# Side-chain substitutions in a minibinder against RelE

A glutamate stands among small alanines on a helical face of the addiction module toxin RelE from Mycobacteriaceae, the target of this 66-residue minibinder. All structures and binding outcomes described here came from computational prediction, not measurement.

Target sequence: MTSQRRIIFEGEALTLYAVETKECVCEVEEWLDGLDDIAFAGFEARFAHLCTIGHLRATGQWRFLDEAVFEIKVHAGPGYRLYMLRDGKDFTATHGRKRPDDSKVKREIKKAVKIFGQHKRGEL

Starting binder: MKSEKERWFEALWSFLKEELKEEGISEEAIEAIRKELEEVFRKYGKEALFKEIIEIGHQYFSIINQ

A model of the two together, with the target as the first chain:
Amino acid sequence: MTSQRRIIFEGEALTLYAVETKECVCEVEEWLDGLDDIAFAGFEARFAHLCTIGHLRATGQWRFLDEAVFEIKVHAGPGYRLYMLRDGKDFTATHGRKRPDDSKVKREIKKAVKIFGQHKRGEL
Amino acid sequence: MKSEKERWFEALWSFLKEELKEEGISEEAIEAIRKELEEVFRKYGKEALFKEIIEIGHQYFSIINQ
């Protein structure tokens, strides 16, 4: 049984979803809504590009990390990262945060995998 | 007073301008891009704006990478 998910952006190539909790809370959407205006607009531009084209440019916009985890990068302010996993032809976002130190990226991969696993098992 | 729509465009442009500067695009070209994007947004809305942004990236990044 899979937990619910919410559409964040829908385009011609793919859809970006975000996971929902048992209480129907989409923490990713709440996180995005709490960003400053420039960072929020930056993520919208990334989503539009990703969902319309099917990928982003490599180094500056997103990065494949490990275990099917990708990060979308927005460089406004302190820098922000949104973590997501490929989900068939689509992506499902698990969480976002301010740019982490390189030493902490493995922690973010583990968190994304954990949240996505809970989503697939209906445990969020 | 700026409308919510105008504030959103100003924020989006602030983001894009920095990306264009990072790519080494001239101030003259950046100003031309702003005028074009503002007109597209005003006339055709957000969806058309995003499509135009994608097209501009395709054109300018191809030129820079040559």

That glutamate, RelE Glu44, met Trp8 from the binder's first helix and Lys46 and Phe50 from its third. Each variant was built on the working design, the best so far, and compared with it. All substitutions were in the binder.

## 1. Positions 14, 47 and 57

The first variant changed serine 14 to threonine, glutamate 47 to leucine and glycine 57 to glutamate. Only Ser14 had steadily touched RelE, at Ile38. The calculation favored the variant, which became the working design. Thr14 kept that contact, Leu47 made none, and Glu57 grazed RelE His49, Arg57 and Gln61. Replacing a flexible glycine may have steadied the third helix, though no substitution was tested alone.

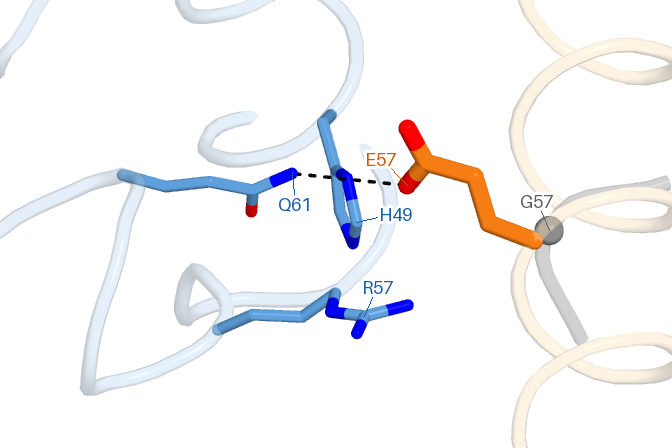
Glycine 57 to glutamate, with the old residue in gray, the new in orange and RelE His49, Arg57 and Gln61 in blue. Throughout, dashed lines are the polar contacts of just the one model drawn; some don't hold up in repeat predictions, and the text doesn't count them.

## 2. Positions 8, 46 and 54

Next came tryptophan 8 to arginine, lysine 46 to methionine and isoleucine 54 to valine. Trp8 had packed against and hydrogen-bonded to RelE Glu44, Lys46 had formed a salt bridge with it, and Ile54 had rested on RelE His49, Thr52 and Ile53. The result was inferior by the score. Arg8 paired with Glu44, Met46 lost contact, and Val54 added RelE Ala48. The new charge pair may not have compensated for the lost ring and lysine.

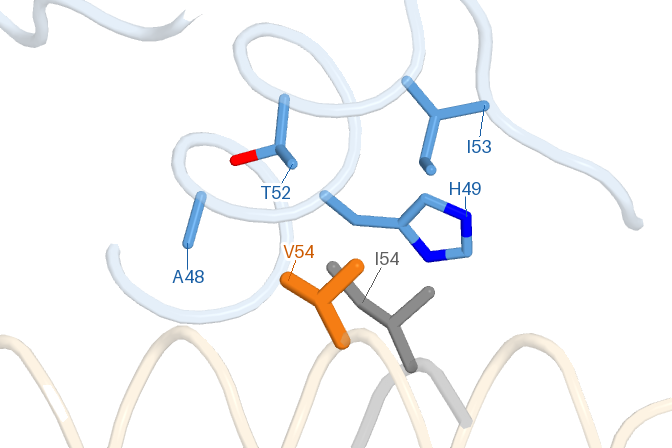
Isoleucine 54 to valine, beside RelE Ala48, His49, Thr52 and Ile53.

## 3. Positions 12, 15 and 57

This variant combined leucine 12 to tyrosine, phenylalanine 15 to histidine and glutamate 57 to glutamine. On RelE, Leu12 had covered Ala41, Phe15 had lain against Gly42, Arg46 and Val74, and Glu57 had made its light contacts. It was strongly disfavored by the calculation, with no reliable placement. More polar side chains probably suited the small Ala41 and Gly42 poorly.

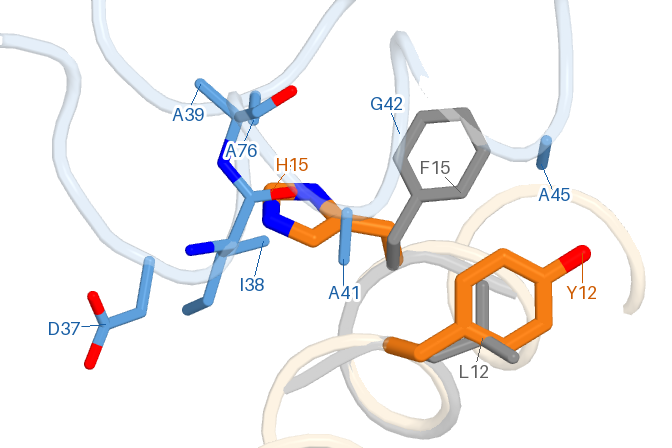
Phenylalanine 15 to histidine and leucine 12 to tyrosine, overlaid on the earlier pose near RelE Ile38, Ala41 and Gly42.

## 4. Positions 12, 23 and 46

The substitutions were leucine 12 to lysine, glutamate 23 to asparagine and lysine 46 to arginine. The old residues had contacted RelE Ala41, Arg57 and Glu44, respectively, the latter two through salt bridges. By the score, the variant was far inferior. Its position was uncertain, perhaps because a charge over nonpolar Ala41 was costly.

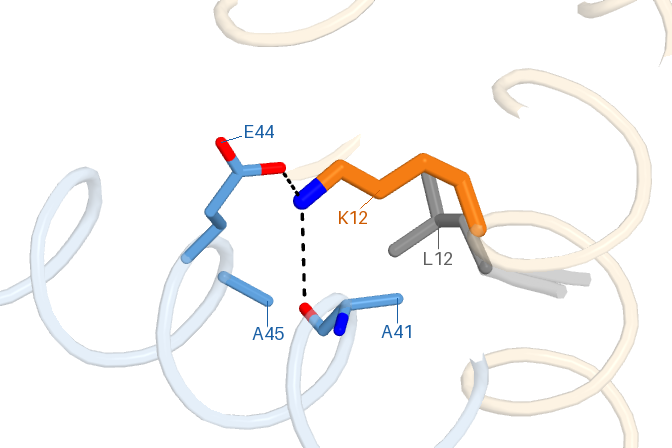
Leucine 12 to lysine, near RelE Ala41, Glu44 and Ala45.

## 5. Positions 11, 15 and 51

Alanine 11 to asparagine accompanied phenylalanine 15 to tyrosine and lysine 51 to glutamate. Ala11 had sat against RelE Asp37 and Ile38, Phe15 over RelE Gly42, and Lys51 had paired with RelE Glu12. The calculation heavily disfavored this set and gave no dependable pose. Crowding at 11 or 15, or repulsion from Glu12, could have contributed.

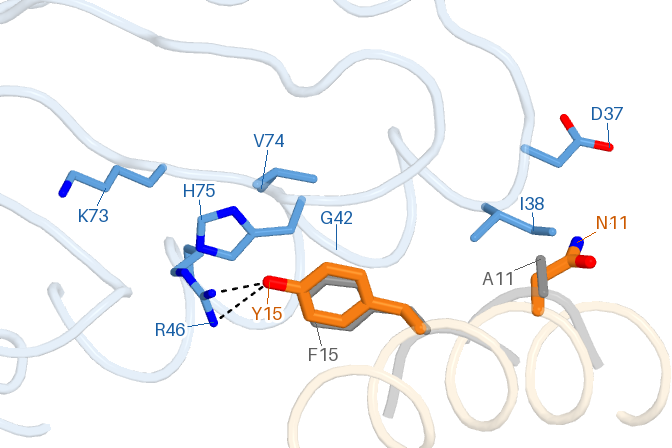
Phenylalanine 15 to tyrosine and alanine 11 to asparagine, near RelE Asp37, Ile38, Gly42 and Val74.

## 6. Positions 12, 51 and 54

Leucine 12 to tyrosine returned, with lysine 51 to proline and isoleucine 54 to leucine. These positions had touched RelE Ala41, Glu12 and the His49 patch, respectively. The variant proved much inferior by the score. Tyr12 reached RelE Ala45 as well, Leu54 kept the same partners, and Pro51 lost the salt bridge. Proline, which lacks a backbone amide hydrogen, may have distorted the third helix.

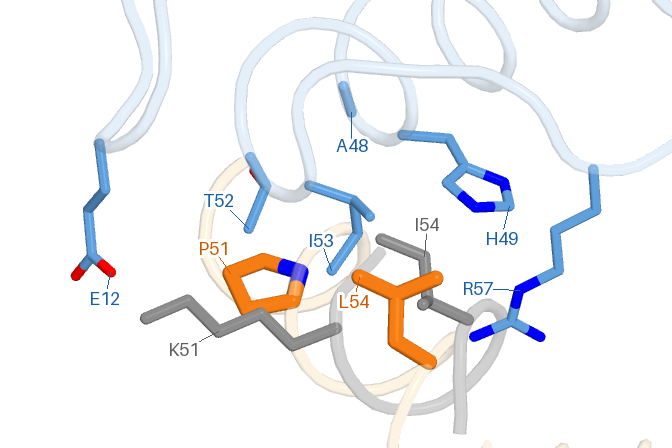
Isoleucine 54 to leucine and lysine 51 to proline, with RelE Glu12, His49, Thr52 and Ile53.

## 7. Positions 19, 50 and 57

This variant carried glutamate 19 to glutamine, phenylalanine 50 to tyrosine and glutamate 57 to glutamine. Glu19 had formed a salt bridge with RelE Arg46, Phe50 had covered RelE Glu44, Ala45 and Ala48, and Glu57 had brushed RelE His49. It was sharply disfavored by the calculation. Gln19 only grazed Arg46, while Gln57 hydrogen-bonded to His49. Tyr50 reached RelE Phe9 and hydrogen-bonded to Glu44, but Trp8's packing and Lys46's salt bridge there disappeared. The hydroxyl may have displaced better interactions.

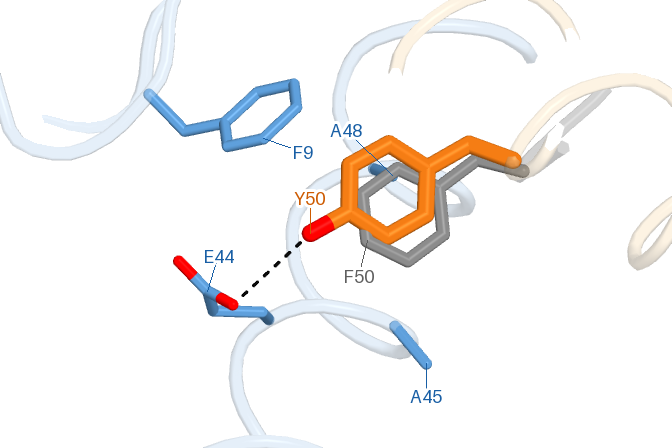
Phenylalanine 50 to tyrosine, among RelE Phe9, Glu44, Ala45 and Ala48.

## 8. Positions 19, 40 and 54

Glutamate 19 to asparagine was joined by valine 40 to isoleucine and isoleucine 54 to valine. Glu19 had paired with RelE Arg46 and Ile54 had met the His49 patch; Val40, in the second helix, had no steady partner. The score marked the variant as far inferior. Asn19 scarcely reached Arg46, Ile40 stayed clear, and Val54 lost RelE Thr52, suggesting that shorter side chains loosened the fit.

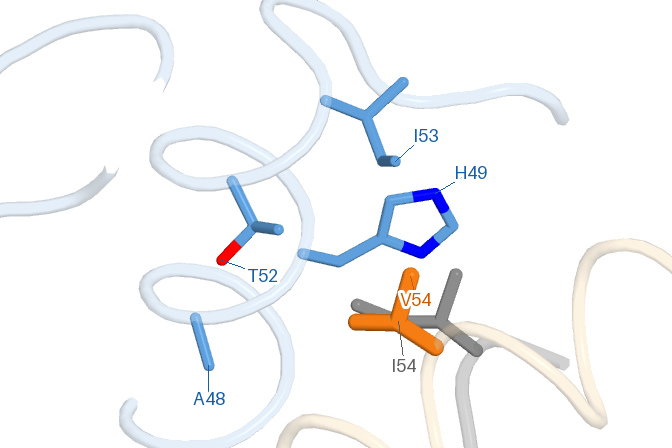
Isoleucine 54 to valine, facing RelE Ala48, His49, Thr52 and Ile53.

## 9. Positions 11, 23 and 54

The changes were alanine 11 to tyrosine, glutamate 23 to tyrosine and isoleucine 54 to serine. Their predecessors had met RelE Asp37 and Ile38, Arg57, and the His49 patch, respectively. The calculation strongly disfavored them, leaving the binder's placement unresolved. Tyrosine was plausibly too bulky at 11, and serine too small and polar at 54.

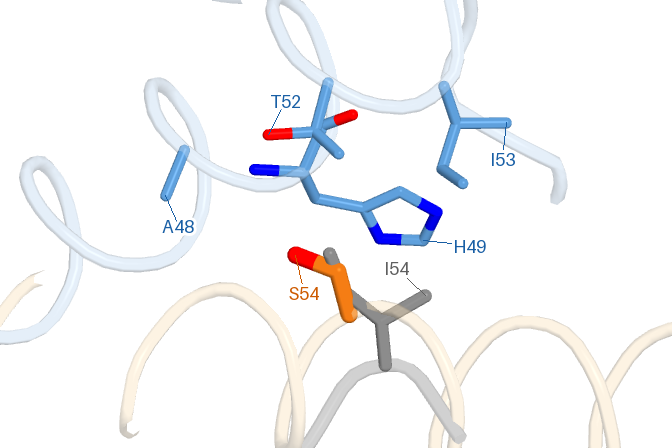
Isoleucine 54 to serine, opposite RelE Ala48, His49, Thr52 and Ile53.

## 10. Positions 51, 58 and 63

This variant introduced lysine 51 to isoleucine, histidine 58 to asparagine and, in the terminal loop, isoleucine 63 to proline. Only Lys51 had a steady partner, RelE Glu12. Superior by the score, it became the working design. Asn58 hydrogen-bonded to RelE Arg57, while Ile51 and Pro63 made no steady contact. The new bond or a stiffer loop may have helped, and the Glu12 salt bridge was evidently dispensable here.

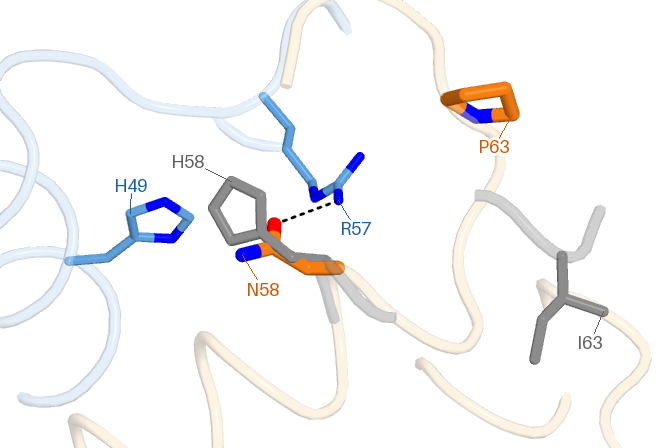
Histidine 58 to asparagine and isoleucine 63 to proline, near RelE His49 and Arg57.

## 11. Positions 12, 19 and 50

Leucine 12 to valine, glutamate 19 to aspartate and phenylalanine 50 to leucine altered residues touching RelE Ala41, Arg46 and the Glu44 region, respectively. The combination was greatly disfavored by the calculation. Val12 and Asp19 kept their partners, but Leu50 no longer reached Glu44. Smaller side chains probably filled the interface less well.

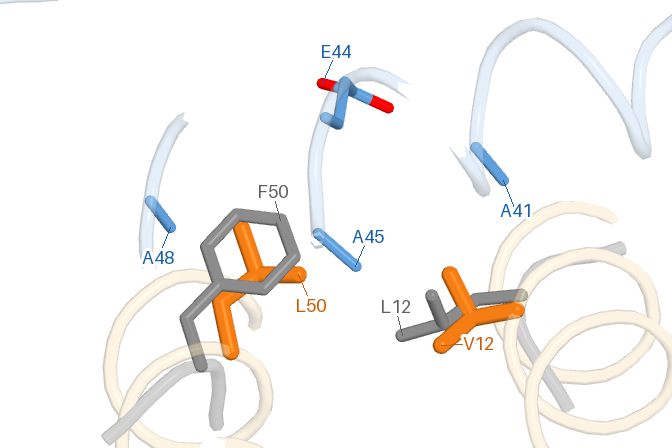
Phenylalanine 50 to leucine and leucine 12 to valine, against RelE Ala41, Glu44, Ala45 and Ala48.

## 12. Positions 14, 15 and 54

Next were threonine 14 to aspartate, phenylalanine 15 to leucine and isoleucine 54 to threonine. The originals had packed against RelE Ile38, the Gly42 region and the His49 patch, respectively. The variant was far inferior by the score and lacked a trustworthy pose. Each change removed nonpolar surface, a likely cause.

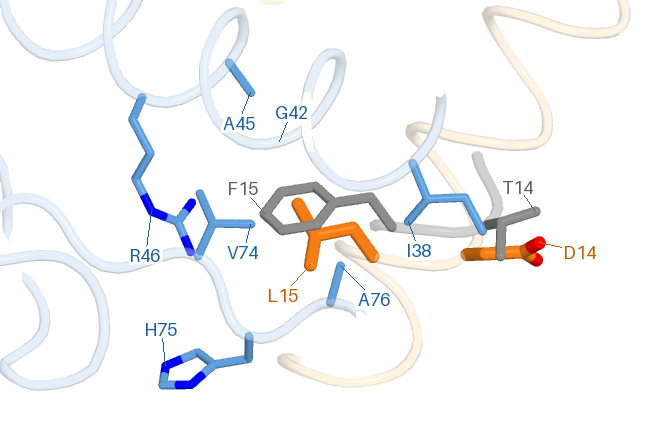
Phenylalanine 15 to leucine and threonine 14 to aspartate, near RelE Ile38, Gly42, Arg46 and Val74.

## 13. Positions 8, 54 and 61

Tryptophan 8 to arginine and isoleucine 54 to valine reappeared, with phenylalanine 61 to valine. These residues had lain against RelE Glu44, the His49 patch and Arg57, respectively. The calculation disfavored the result by a wide margin. Arg8 paired with Glu44, Val54 traded RelE Thr52 for Ala48, and Val61 made a backbone hydrogen bond to Arg57. Polar contacts apparently could not replace the aromatic packing.

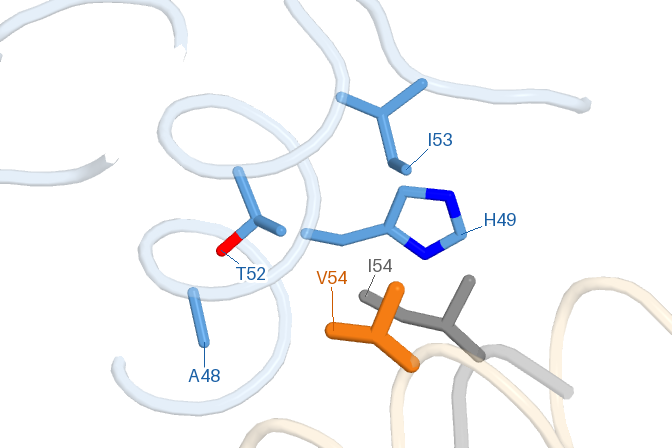
Isoleucine 54 to valine, shown with RelE Ala48, His49, Thr52 and Ile53.

## 14. Positions 12, 19 and 65

Leucine 12 to valine and glutamate 19 to aspartate were repeated alongside asparagine 65 to tyrosine. The old side chains had touched RelE Ala41, Arg46 and Ala58, respectively. This variant was much inferior by the score. Asp19 retained the salt bridge, while Val12 and Tyr65 only skimmed their partners. Since Phe50 was intact, its loss need not have explained variant 11.

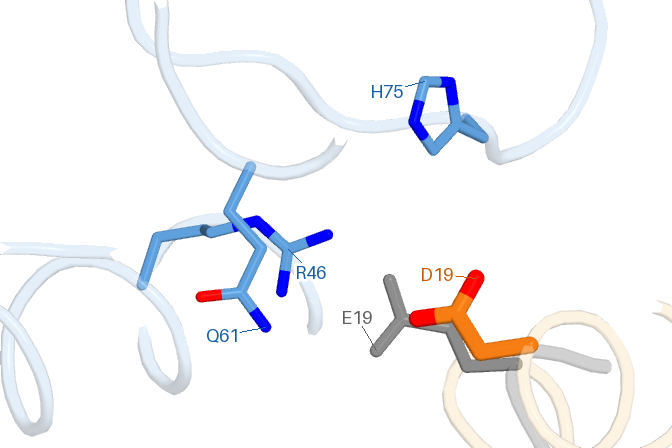
Glutamate 19 to aspartate, near RelE Arg46, Gln61 and His75.

## 15. Positions 19, 61 and 64

The set comprised glutamate 19 to lysine, phenylalanine 61 to leucine and isoleucine 64 to valine. Glu19 had paired with RelE Arg46, Phe61 had rested on RelE Arg57, and Ile64 had brushed RelE Ala58. It was disfavored by the calculation. Lys19 lay near the like-charged Arg46, Leu61 and Val64 lost contact, and the binder shifted, taking Trp8 off RelE Glu44. Repulsion may have driven the shift, though new contacts from the binder's N-terminus perhaps limited the cost.

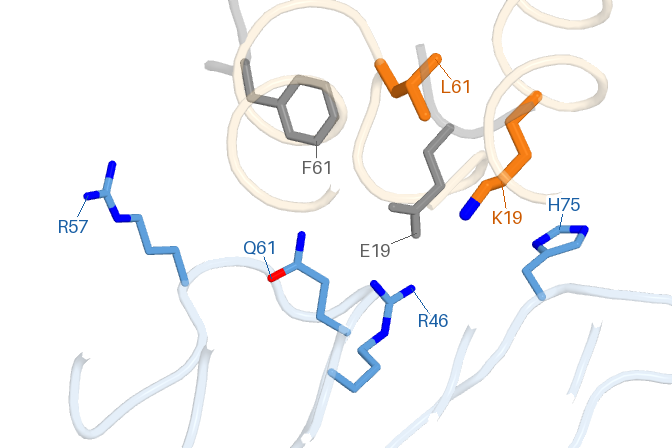
Glutamate 19 to lysine and phenylalanine 61 to leucine, with RelE Arg46 and Arg57.

## 16. Positions 19, 54 and 64

Glutamate 19 to aspartate came with isoleucine 54 to leucine and isoleucine 64 to alanine, at positions facing RelE Arg46, the His49 patch and Ala58, respectively. By the score, the variant was greatly inferior. Asp19 and Leu54 kept their partners, and Ala64 lost only a faint touch. The contacts did not explain so large a drop.

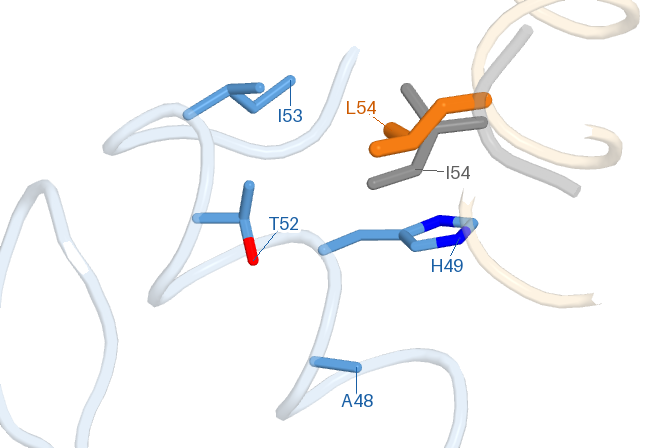
Isoleucine 54 to leucine, beside RelE Ala48, His49, Thr52 and Ile53.

## 17. Positions 19, 54 and 57

This variant made the changes glutamate 19 to tyrosine, isoleucine 54 to methionine and glutamate 57 to lysine. Glu19 had engaged RelE Arg46 and Ile54 the His49 patch, while Glu57 by now hydrogen-bonded to RelE His49 and Gln61. The calculation strongly disfavored it and found no convincing placement. Removing both acids near the target's arginines probably contributed.

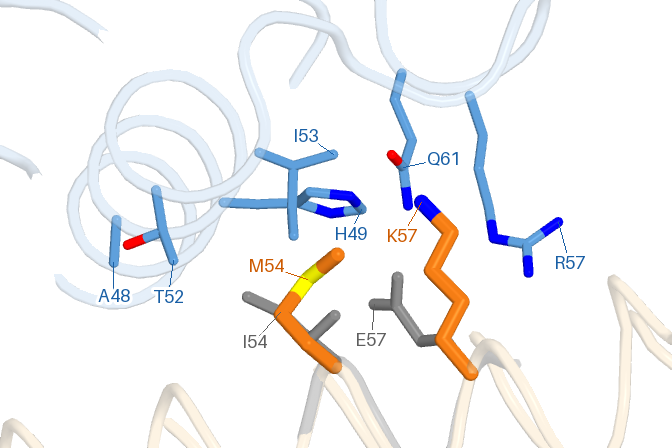
Isoleucine 54 to methionine and glutamate 57 to lysine, overlaid on the earlier pose near RelE His49, Ile53, Arg57 and Gln61.

## 18. Positions 19, 23 and 61

Glutamate 19 to asparagine was combined with glutamate 23 to aspartate and phenylalanine 61 to valine. Glu19 and Phe61 had met RelE Arg46 and Arg57, respectively; Glu23 no longer had a steady partner. The outcome was inferior by the score. Asn19 grazed RelE Arg46 and His75, Asp23 stayed clear, and Val61 brushed RelE Ala58. Binder Glu57 gave up its hydrogen bonds and paired with Arg46, perhaps partly replacing Glu19.

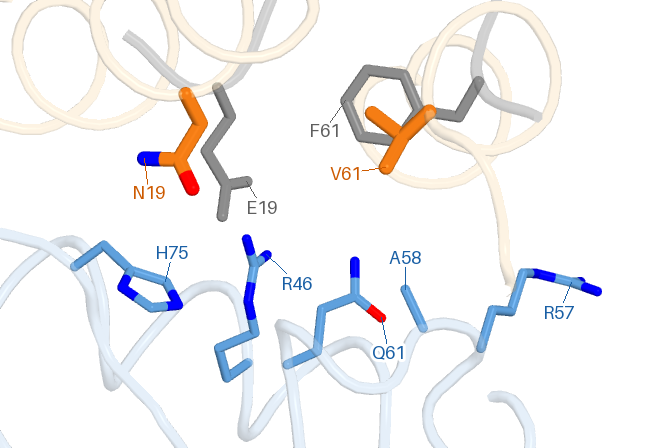
Glutamate 19 to asparagine and phenylalanine 61 to valine, near RelE Arg46, Arg57, Ala58 and His75.

## What the predictions favor

The best design was variant 10, carrying Thr14, Leu47, Ile51, Glu57, Asn58 and Pro63. It was superior to the start by the score, with a confidently predicted interface.

Final binder: MKSEKERWFEALWTFLKEELKEEGISEEAIEAIRKELEEVFRKYGKLALFIEIIEIENQYFSPINQ

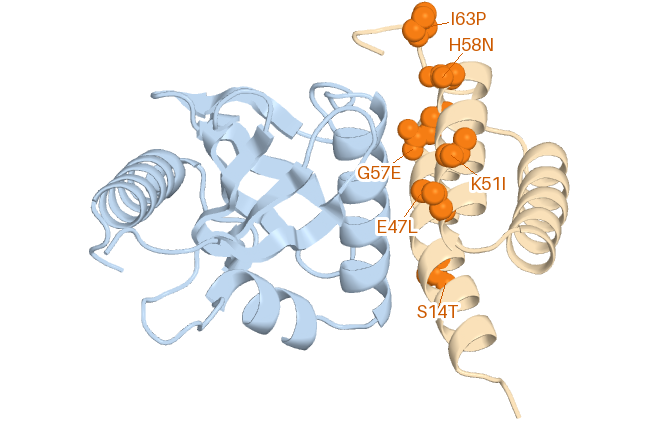
The final complex, with RelE in pale blue, the binder in pale orange and side chains differing from the start as orange spheres.

Because substitutions came in groups, preferences at single positions remained inferences. The predictions favored a closely fitted nonpolar core: small Ala11 and Thr14 at RelE Ile38, Leu12 over RelE Ala41, Phe15 over RelE Gly42, Phe50 across RelE Ala45 and Ala48, and Ile54 on RelE His49, Thr52 and Ile53. Around it, they favored Trp8 and Lys46 at RelE Glu44, a full-length Glu19 at RelE Arg46, Glu57 bonding to RelE His49 and Gln61, and Asn58 and Phe61 at RelE Arg57.

The changes to avoid, by these predictions, were added bulk at 11, polar groups or altered shapes in the core, loss of the aromatic rings, proline within the third helix, and a shortened, neutral or positive residue at 19. Both gains came from variants that changed the periphery and preserved the core.